# Editing a nanobody against a NifB/NifX family protein

The target is a NifB/NifX family molybdenum-iron cluster-binding protein from the TACK group.

Target sequence: MVKLRIAVATDGKNGIDDAVSNVFGRAKTFTIVDVDDEKIISVKVLENPALSYSHGAGPIAIKTLIDDGVKVVIANELGIGASEILQQHNIIYIQEKPGTNAGAAIKNALRTQNKKS

Starting nanobody, numbered sequentially along the chain: QVQLVESGGGLVQAGGSLRLSCAASGSIFSIYRMGWYRQAPGKERELVAAITSDGSTNYADSVKGRFTISRDNAKNTVYLQMNSLKPEDTAVYYCNFKDRRREGRVFIINIYWGKGTPVTVSS

Backbone model:
């Protein structure tokens, strides 16, 4: 089974126990999970490098996630530039309300992907 | 290799008390959360209580006021004091530790589970 890497925009360092951030490009962290057969097999939290820039955070954050092998992005809102970059790289965007538990958001995303296969 | 060893379970009459312990053996990094979950037959595993490294606690509504989580960081040990036990508290209780290791811009999250300790509360 091919592993799937999912990133959730978050603001803490506690992995899937954190909540979806209000923002994507300037989220403090990304909680990144690897999933095999619908099971989370690894969790890491990446500090968002885009925060050191005064503008252009969305594209910088996206490039960072692409370079890390992310295939699914879960976040509240994306700017147009970030959305286009995701589409160009065949990365799935799933919108989640800010404050939603990151683990729950991942489970919701996996259910949606399973119904389509 | 990290192993979590639970103890303190068993059979007790309603209204009684039990104290669960869970100790980690092996190399553990920076524990940021310790917790207890339970699973009754035919039900999904549910959170009972958790304690974070800053001392914050979180309890399931069904156990608030009756159960107390505490920890001994020097021993990498978490405790669950269960008072006023009810038959509906009957389950296998699992401890769970989460640690975090910094690698540059990334925090690696490790999650450890115990094998479980059964608790039976009789009428």
């Amino acid at each position: 089974m091919v592993k799937l890497r999912i990133a959730v925009a978050t603001d803490g360092k506690n992995g899937i126990d954190d909540a979806v951030s209000n923002v994507f490009g300037r989220a403090k962290t990304f909680t990144i999970v690897d999933v095999d057969d619908e099971k989370i097999i690894s969790v890491k939290v990446l500090e968002n490098p885009a925060l050191s820039y005064s503008h252009g955070a969305g594209p910088i954050a996206i490039k960072t996630l692409i370079d890390d092998g992310v295939k699914v992005v879960i976040a509240n809102e994306l700017g147009i530039g970030a959305s286009e970059i995701l589409q160009q790289h065949n990365i799935i965007y799933i919108q989640e309300k800010p404050g939603t538990n990151a683990g729950a958001a991942i489970k919701n995303a996996l259910r949606t992907q399973n119904k389509k296969s | 290799q990290v192993q979590l060893v639970e103890s303190g379970g068993g059979l007790v009459q309603a209204g009684g008390s039990l104290r669960l312990s869970c100790a980690a053996s092996g190399s553990i990094f920076s524990i940021y959360r310790m917790g207890w979950y339970r699973q009754a037959p035919g039900k999904e595993r549910e959170l009972v209580a958790a304690i974070t490294s800053d001392g914050s606690t979180n309890y399931a509504d069904s156990v608030k006021g009756r159960f107390t989580i505490s920890r001994d960081n020097a021993k990498n040990t978490v405790y669950l004091q269960m008072n006023s036990l009810k038959p509906e508290d009957t389950a296998v209780y699992y401890c769970n530790f989460k640690d975090r290791r910094r690698e540059g811009r990334v925090f690696i999250i490790n999650i450890y589970w115990g094998k479980g300790t059964p608790v039976t509360v009789s009428s």

Every structure and outcome described here is a computational prediction, not a measurement.

## Trial 1

Q: Does changing the binder's phenylalanine 107 to tyrosine reduce its predicted affinity?

A: No, it stays about the same, so the starting design remains the incumbent, the best so far. In CDR3, Phe107 rests against the target's Lys13, Val45 and Glu47 and makes a backbone hydrogen bond with Val45. Tyrosine keeps all this and adds a hydrogen bond to Glu47, which may only repay the cost of taking its hydroxyl out of water.

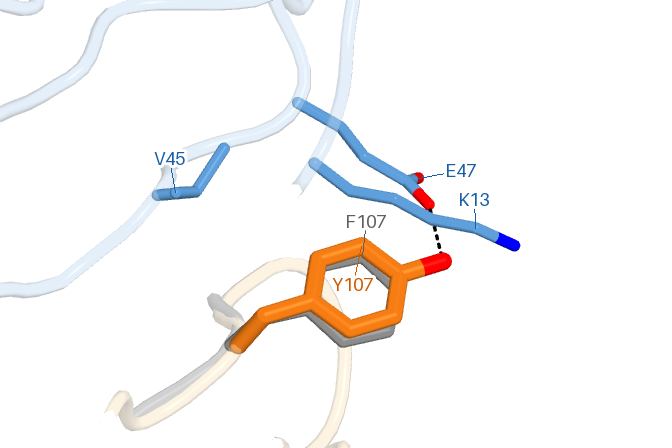
Phenylalanine 107 to tyrosine beside Lys13, Val45 and Glu47, with the old side chain gray, the new one orange and target residues blue. Dashes in these pictures mark polar contacts in a single prediction; the text counts only contacts that most of the models share.

## Trial 2

Q: Does isoleucine 109 to tyrosine undermine the incumbent's predicted binding?

A: Yes, severely. Ile109 in CDR3 lies against the target's strand residues Val43 and Val45, and its backbone hydrogen-bonds to that of Val43. The tyrosine variant cannot be placed reliably, so its contacts are unknown. A long ring may fit poorly against these valines.

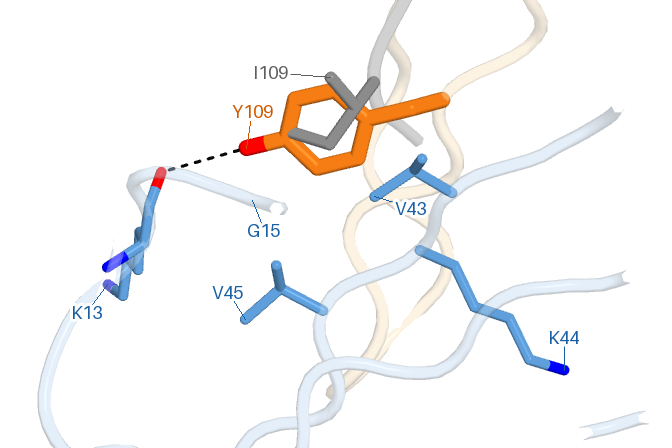
Isoleucine 109 to tyrosine, with the target's Val43, Lys44 and Val45.

## Trial 3

Q: Is the binder improved by tyrosine 32 to arginine?

A: It appears not; predicted binding worsens. Tyr32 in CDR1 leans on the target's loop residue Asn14 and hydrogen-bonds to its backbone. With arginine, the binding arrangement becomes uncertain. A flexible, charged chain probably cannot replace the ring's flat surface and fixed hydroxyl.

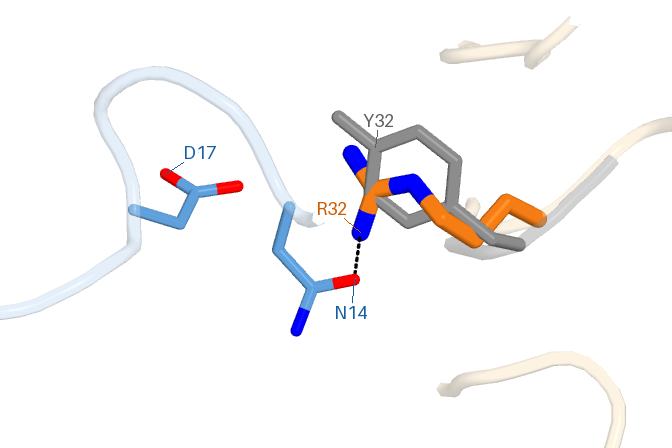
Tyrosine 32 to arginine, with the target's Asn14 and Asp17.

## Trial 4

Q: True or false: with phenylalanine 107 to valine, the binder is no longer predicted to bind as well as the incumbent.

A: True, it is expected to bind less well, and its position becomes uncertain. Valine is hydrophobic but probably too short to span the target's Lys13, Val45 and Glu47 as phenylalanine and tyrosine do.

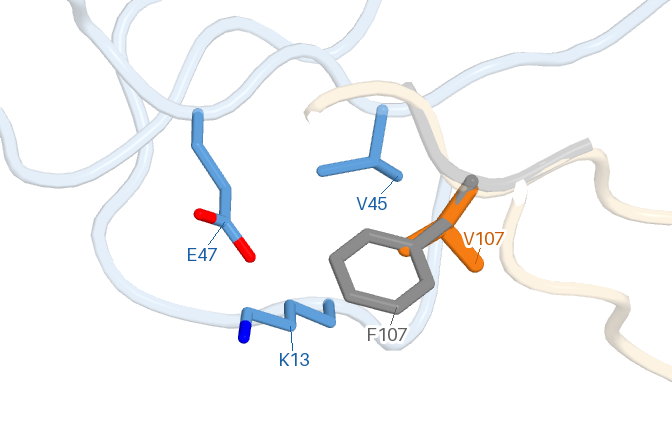
Phenylalanine 107 to valine, with the target's Lys13, Val45 and Glu47.

## Trial 5

Q: True or false: the arginine 100 to glutamine variant is predicted to bind less tightly than the incumbent.

A: True, far less tightly. Arg100 in CDR3 lies along the target's Lys13, hydrogen-bonding to its backbone and to Asn14. The glutamine variant has no dependable placement. Glutamine can donate hydrogen bonds too, but may lack the reach.

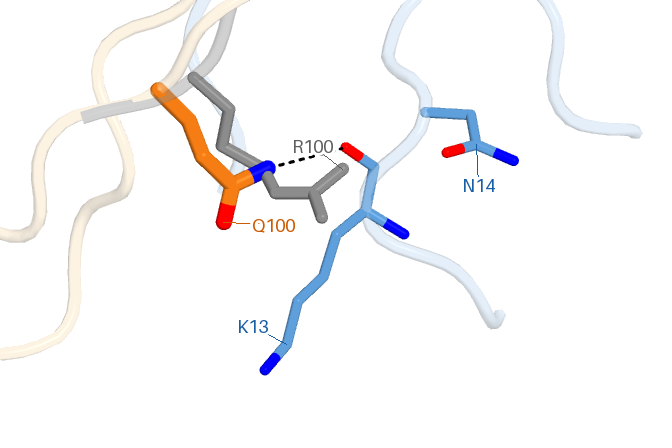
Arginine 100 to glutamine, with the target's Lys13 and Asn14.

## Trial 6

Q: Does arginine 33 to glycine reduce predicted affinity?

A: No, it leaves it about as is, and the incumbent stands. Arg33 in CDR1 touches the target's Asp17 and forms a salt bridge with it, whereas glycine makes no lasting contact. The bridge may be dispensable because the binder's Lys98 also pairs with Asp17.

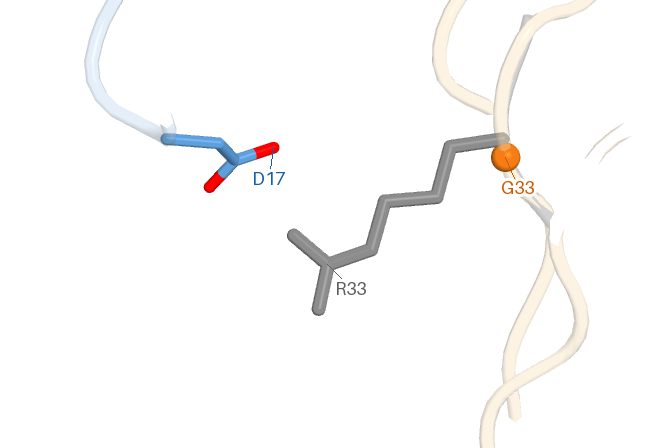
Arginine 33 to glycine, with the target's Asp17.

## Trial 7

Q: Does arginine 102 to lysine undermine the incumbent's modelled binding?

A: No, it keeps pace, without displacing the incumbent. Either side chain at this CDR3 position forms a salt bridge with the target's Glu47, suggesting that either positive group will serve.

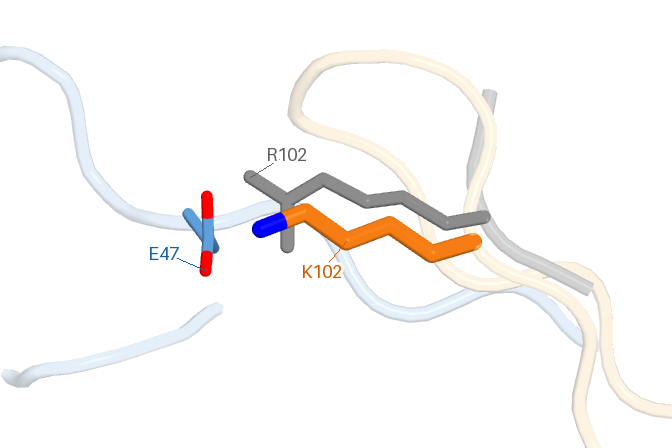
Arginine 102 to lysine, with the target's Glu47.

## Trial 8

Q: Is the binder improved by isoleucine 109 to valine?

A: It appears not; predicted binding worsens greatly. Valine is just one carbon smaller, yet the contacts with the target's Val43 and Val45 give way to an uncertain placement. Since larger tyrosine also fares badly, this spot seems to need a close match in shape.

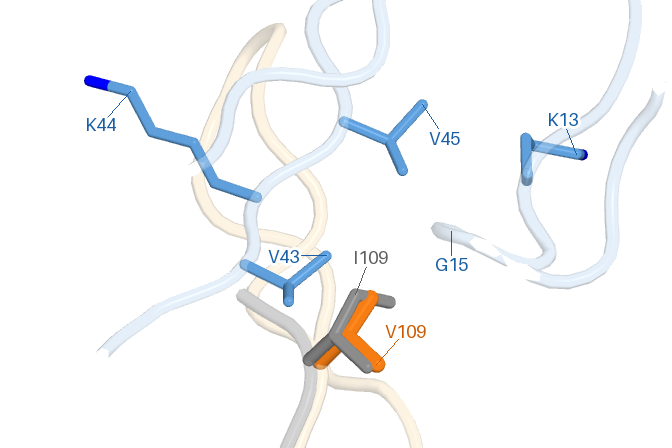
Isoleucine 109 to valine, with the target's Val43, Lys44 and Val45.

## Trial 9

Q: True or false: with arginine 100 to histidine, modelled binding no longer matches the incumbent's.

A: True, it is predicted to be weaker. Histidine still touches the target's Lys13 but loses the hydrogen bonds to that residue's backbone and to Asn14. Its ring may preserve some packing that glutamine cannot, while falling short of arginine's reach.

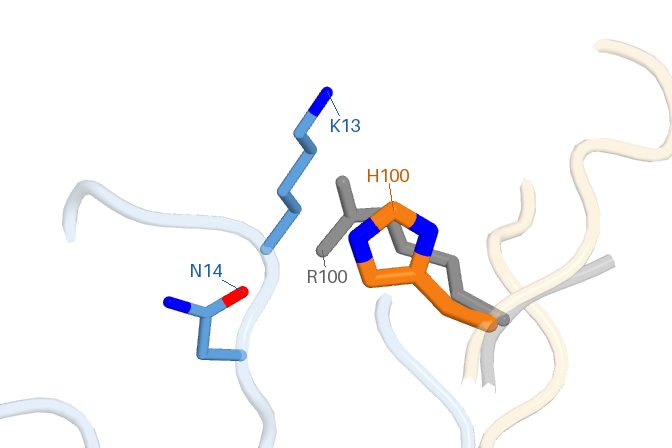
Arginine 100 to histidine, with the target's Lys13 and Asn14.

## Trial 10

Q: True or false: the isoleucine 108 to tyrosine variant is predicted to bind less tightly than the incumbent.

A: False; it is predicted to bind more tightly and becomes the incumbent. Ile108 in CDR3 only grazes the target's Val43 and Lys44, whereas Tyr108 settles against Lys44. An aromatic face suits lysine's long carbon chain and positive tip. That contact plausibly outweighs the accompanying loss of packing between the binder's Phe107 and the target's Val45.

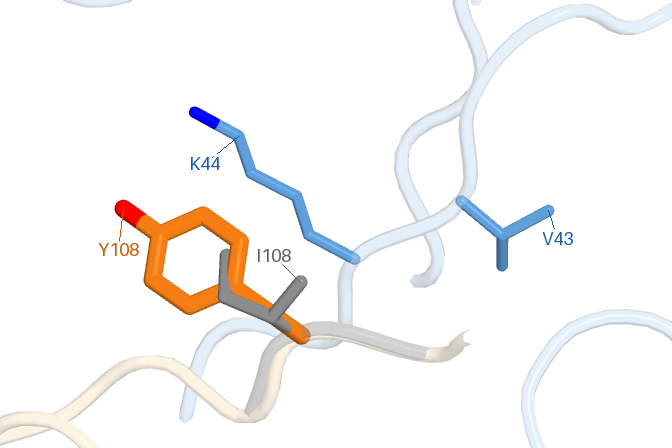
Isoleucine 108 to tyrosine, with the target's Val43 and Lys44.

## Trial 11

Q: With Tyr108 in place, does phenylalanine 107 to tyrosine reduce predicted affinity?

A: No, it is essentially unchanged, and Phe107 stays. Tyrosine keeps the contacts with the target's Lys13 and Glu47 and the backbone bond to Val45. It again hydrogen-bonds to Glu47, which the binder's Arg105 now also touches. Extra contacts need not bring a predicted gain.

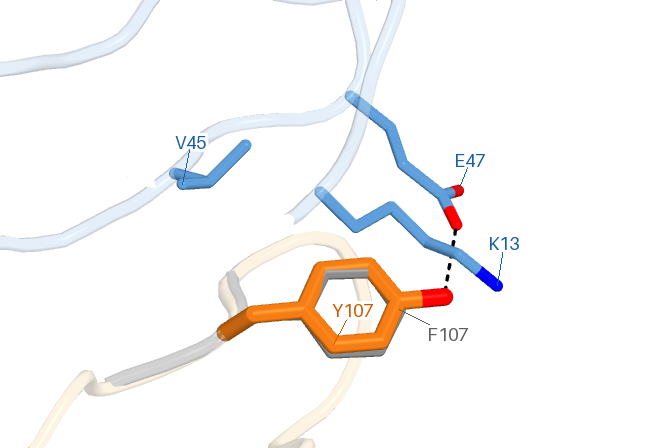
Phenylalanine 107 to tyrosine in the Tyr108 design, with the target's Lys13, Val45 and Glu47.

## Trial 12

Q: Does isoleucine 109 to tryptophan undermine the incumbent's predicted binding?

A: Yes, badly. Isoleucine's seat on the target's Val43 and Val45 gives way to a complex that cannot be modelled with confidence. Tryptophan is hydrophobic but much bulkier, reinforcing the inference that shape matters here.

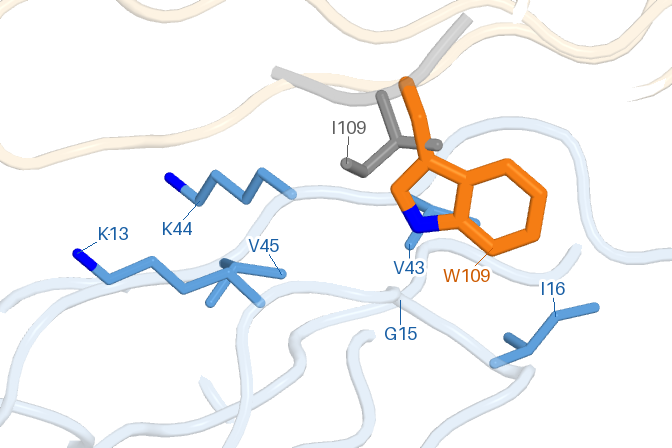
Isoleucine 109 to tryptophan, with the target's Ile16, Val43 and Val45.

## Trial 13

Q: Is the binder improved by arginine 105 to tryptophan?

A: It appears not; computed binding worsens. Arg105 in CDR3 touches the target's helix residue Pro49 and makes a backbone hydrogen bond with Glu47. Tryptophan keeps the bond but rests on Glu47 instead of Pro49, and the binder's Lys98 stops nestling against the target's Asp17. Those shifts, or losing a positive charge near Glu47, could explain the decline.

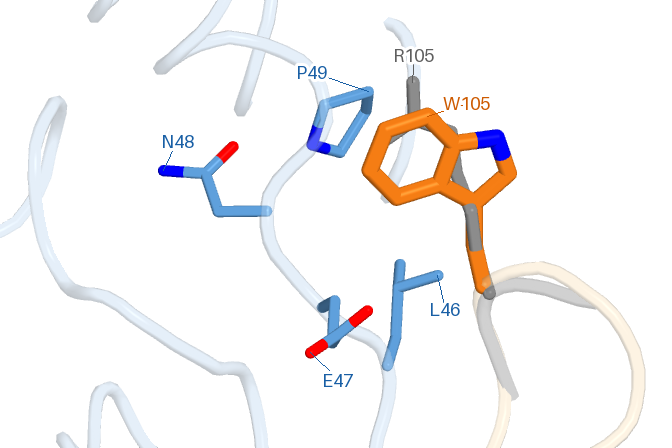
Arginine 105 to tryptophan, with the target's Glu47 and Pro49.

## Trial 14

Q: True or false: with valine 106 to isoleucine, the binder is no longer expected to bind as well as the incumbent.

A: False; it is expected to bind about as well, and Val106 stays. Both branched side chains reach the target's Lys44 from CDR3, so the added carbon seems to offer little. The binder's Arg33 loses its packing against the target's Asp17, at no evident cost.

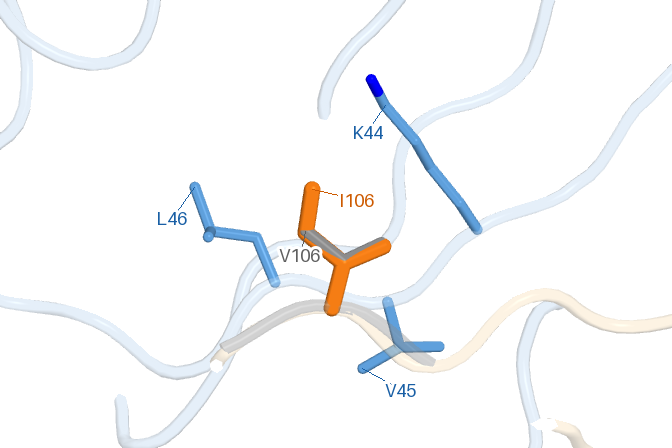
Valine 106 to isoleucine, with the target's Lys44, Val45 and Leu46.

## Trial 15

Q: True or false: the serine 30 to glutamate variant is predicted to bind less tightly than the incumbent.

A: False; predicted binding is tighter, and Glu30 joins Tyr108 in the new incumbent. Neither serine nor glutamate at this CDR1 position holds a contact with the target, so contacts do not explain the gain. An effect on loop shape or overall charge is possible.

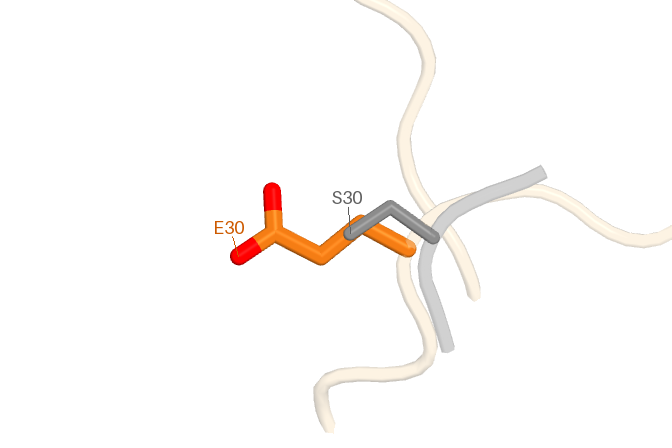
Serine 30 to glutamate, with no target residue close enough to draw.

## Trial 16

Q: Does arginine 100 to tyrosine reduce predicted affinity?

A: Yes, sharply. In the current incumbent, Arg100 hydrogen-bonds to the target's Asn14 and lies against Lys13, despite their neighbouring positive charges. Tyrosine removes that repulsion, yet its variant has no trustworthy placement. Arginine's flexible reach and hydrogen bonding seem to outweigh the charge penalty.

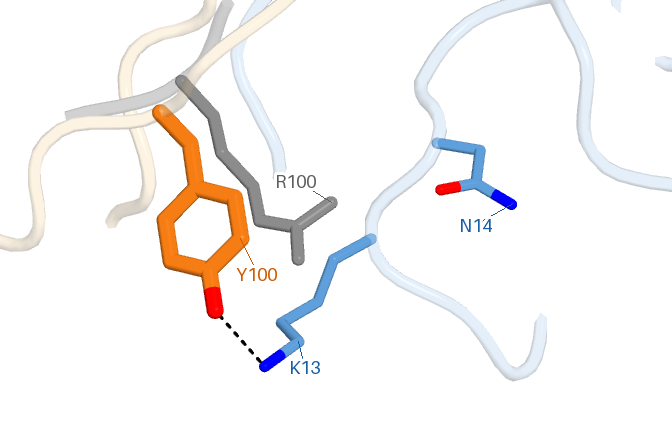
Arginine 100 to tyrosine, with the target's Lys13 and Asn14.

## Trial 17

Q: Does tyrosine 32 to threonine undermine the incumbent's modelled binding?

A: Yes, it does. Threonine only brushes the target's Asn14 and loses the hydrogen bond to its backbone. The binder's Arg33 and Ile109 also lose their packing with the target's Asp17 and Val45, respectively, and Arg100's charge no longer sits near Lys13. With long arginine and short threonine both faring worse, the tyrosine ring may help steady the wider interface.

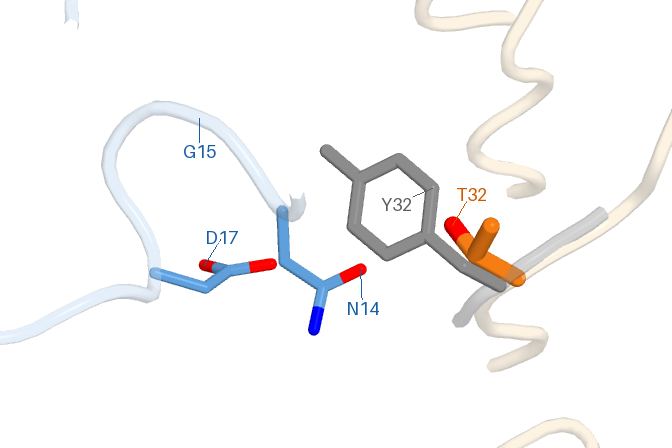
Tyrosine 32 to threonine, with the target's Asn14, Gly15 and Asp17.

## Trial 18

Q: Is the binder improved by arginine 100 to proline?

A: It appears not; predicted binding worsens greatly, and the binder's position becomes uncertain. Proline cannot supply arginine's hydrogen bond to the target's Asn14 or its long contact with Lys13, and it may also distort CDR3.

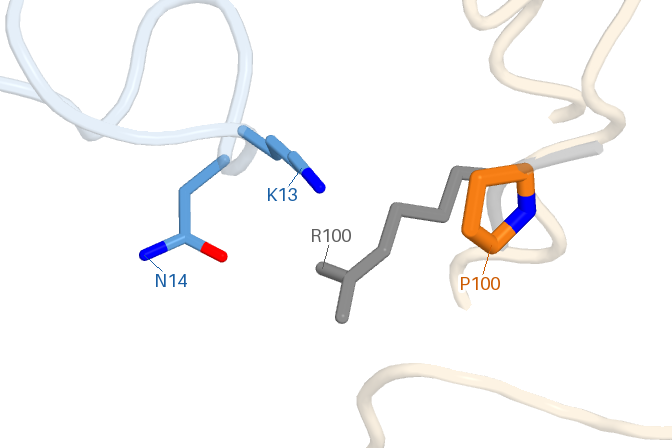
Arginine 100 to proline, with the target's Lys13 and Asn14.

## The final design

The best design carries isoleucine 108 to tyrosine and serine 30 to glutamate. It is predicted to bind far better than the start, though its modelled interface is only moderately certain.

Final sequence: QVQLVESGGGLVQAGGSLRLSCAASGSIFEIYRMGWYRQAPGKERELVAAITSDGSTNYADSVKGRFTISRDNAKNTVYLQMNSLKPEDTAVYYCNFKDRRREGRVFYINIYWGKGTPVTVSS

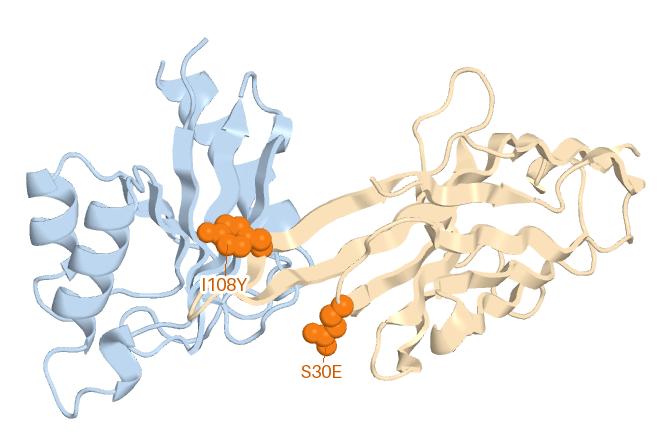
The whole final complex, with the target pale blue, the binder pale orange and the changed side chains, Glu30 and Tyr108, as orange spheres.

## What this target wants from a binder

The predictions favor a CDR3 that runs along the target's strand, with binder residues 105, 107 and 109 bonding backbone to backbone with Glu47, Val45 and Val43. Along it, they favor isoleucine at 109, tyrosine at 108 against the target's Lys44, phenylalanine or tyrosine at 107, valine or isoleucine at 106, and arginine at 105.

At the target's Lys13 and Asn14, they favor the binder's Arg100 and Tyr32. Arginine or lysine at 102 pairs with the target's Glu47. The binder's Lys98, never varied, pairs with Asp17, while Arg33 appears dispensable. Glutamate at 30 is favored for reasons the contacts do not reveal.

The predictions argue against resizing the binder's Ile109 or replacing its Arg100, where the largest losses occur, and against swapping out Tyr32, shrinking the ring at 107 or putting tryptophan at 105.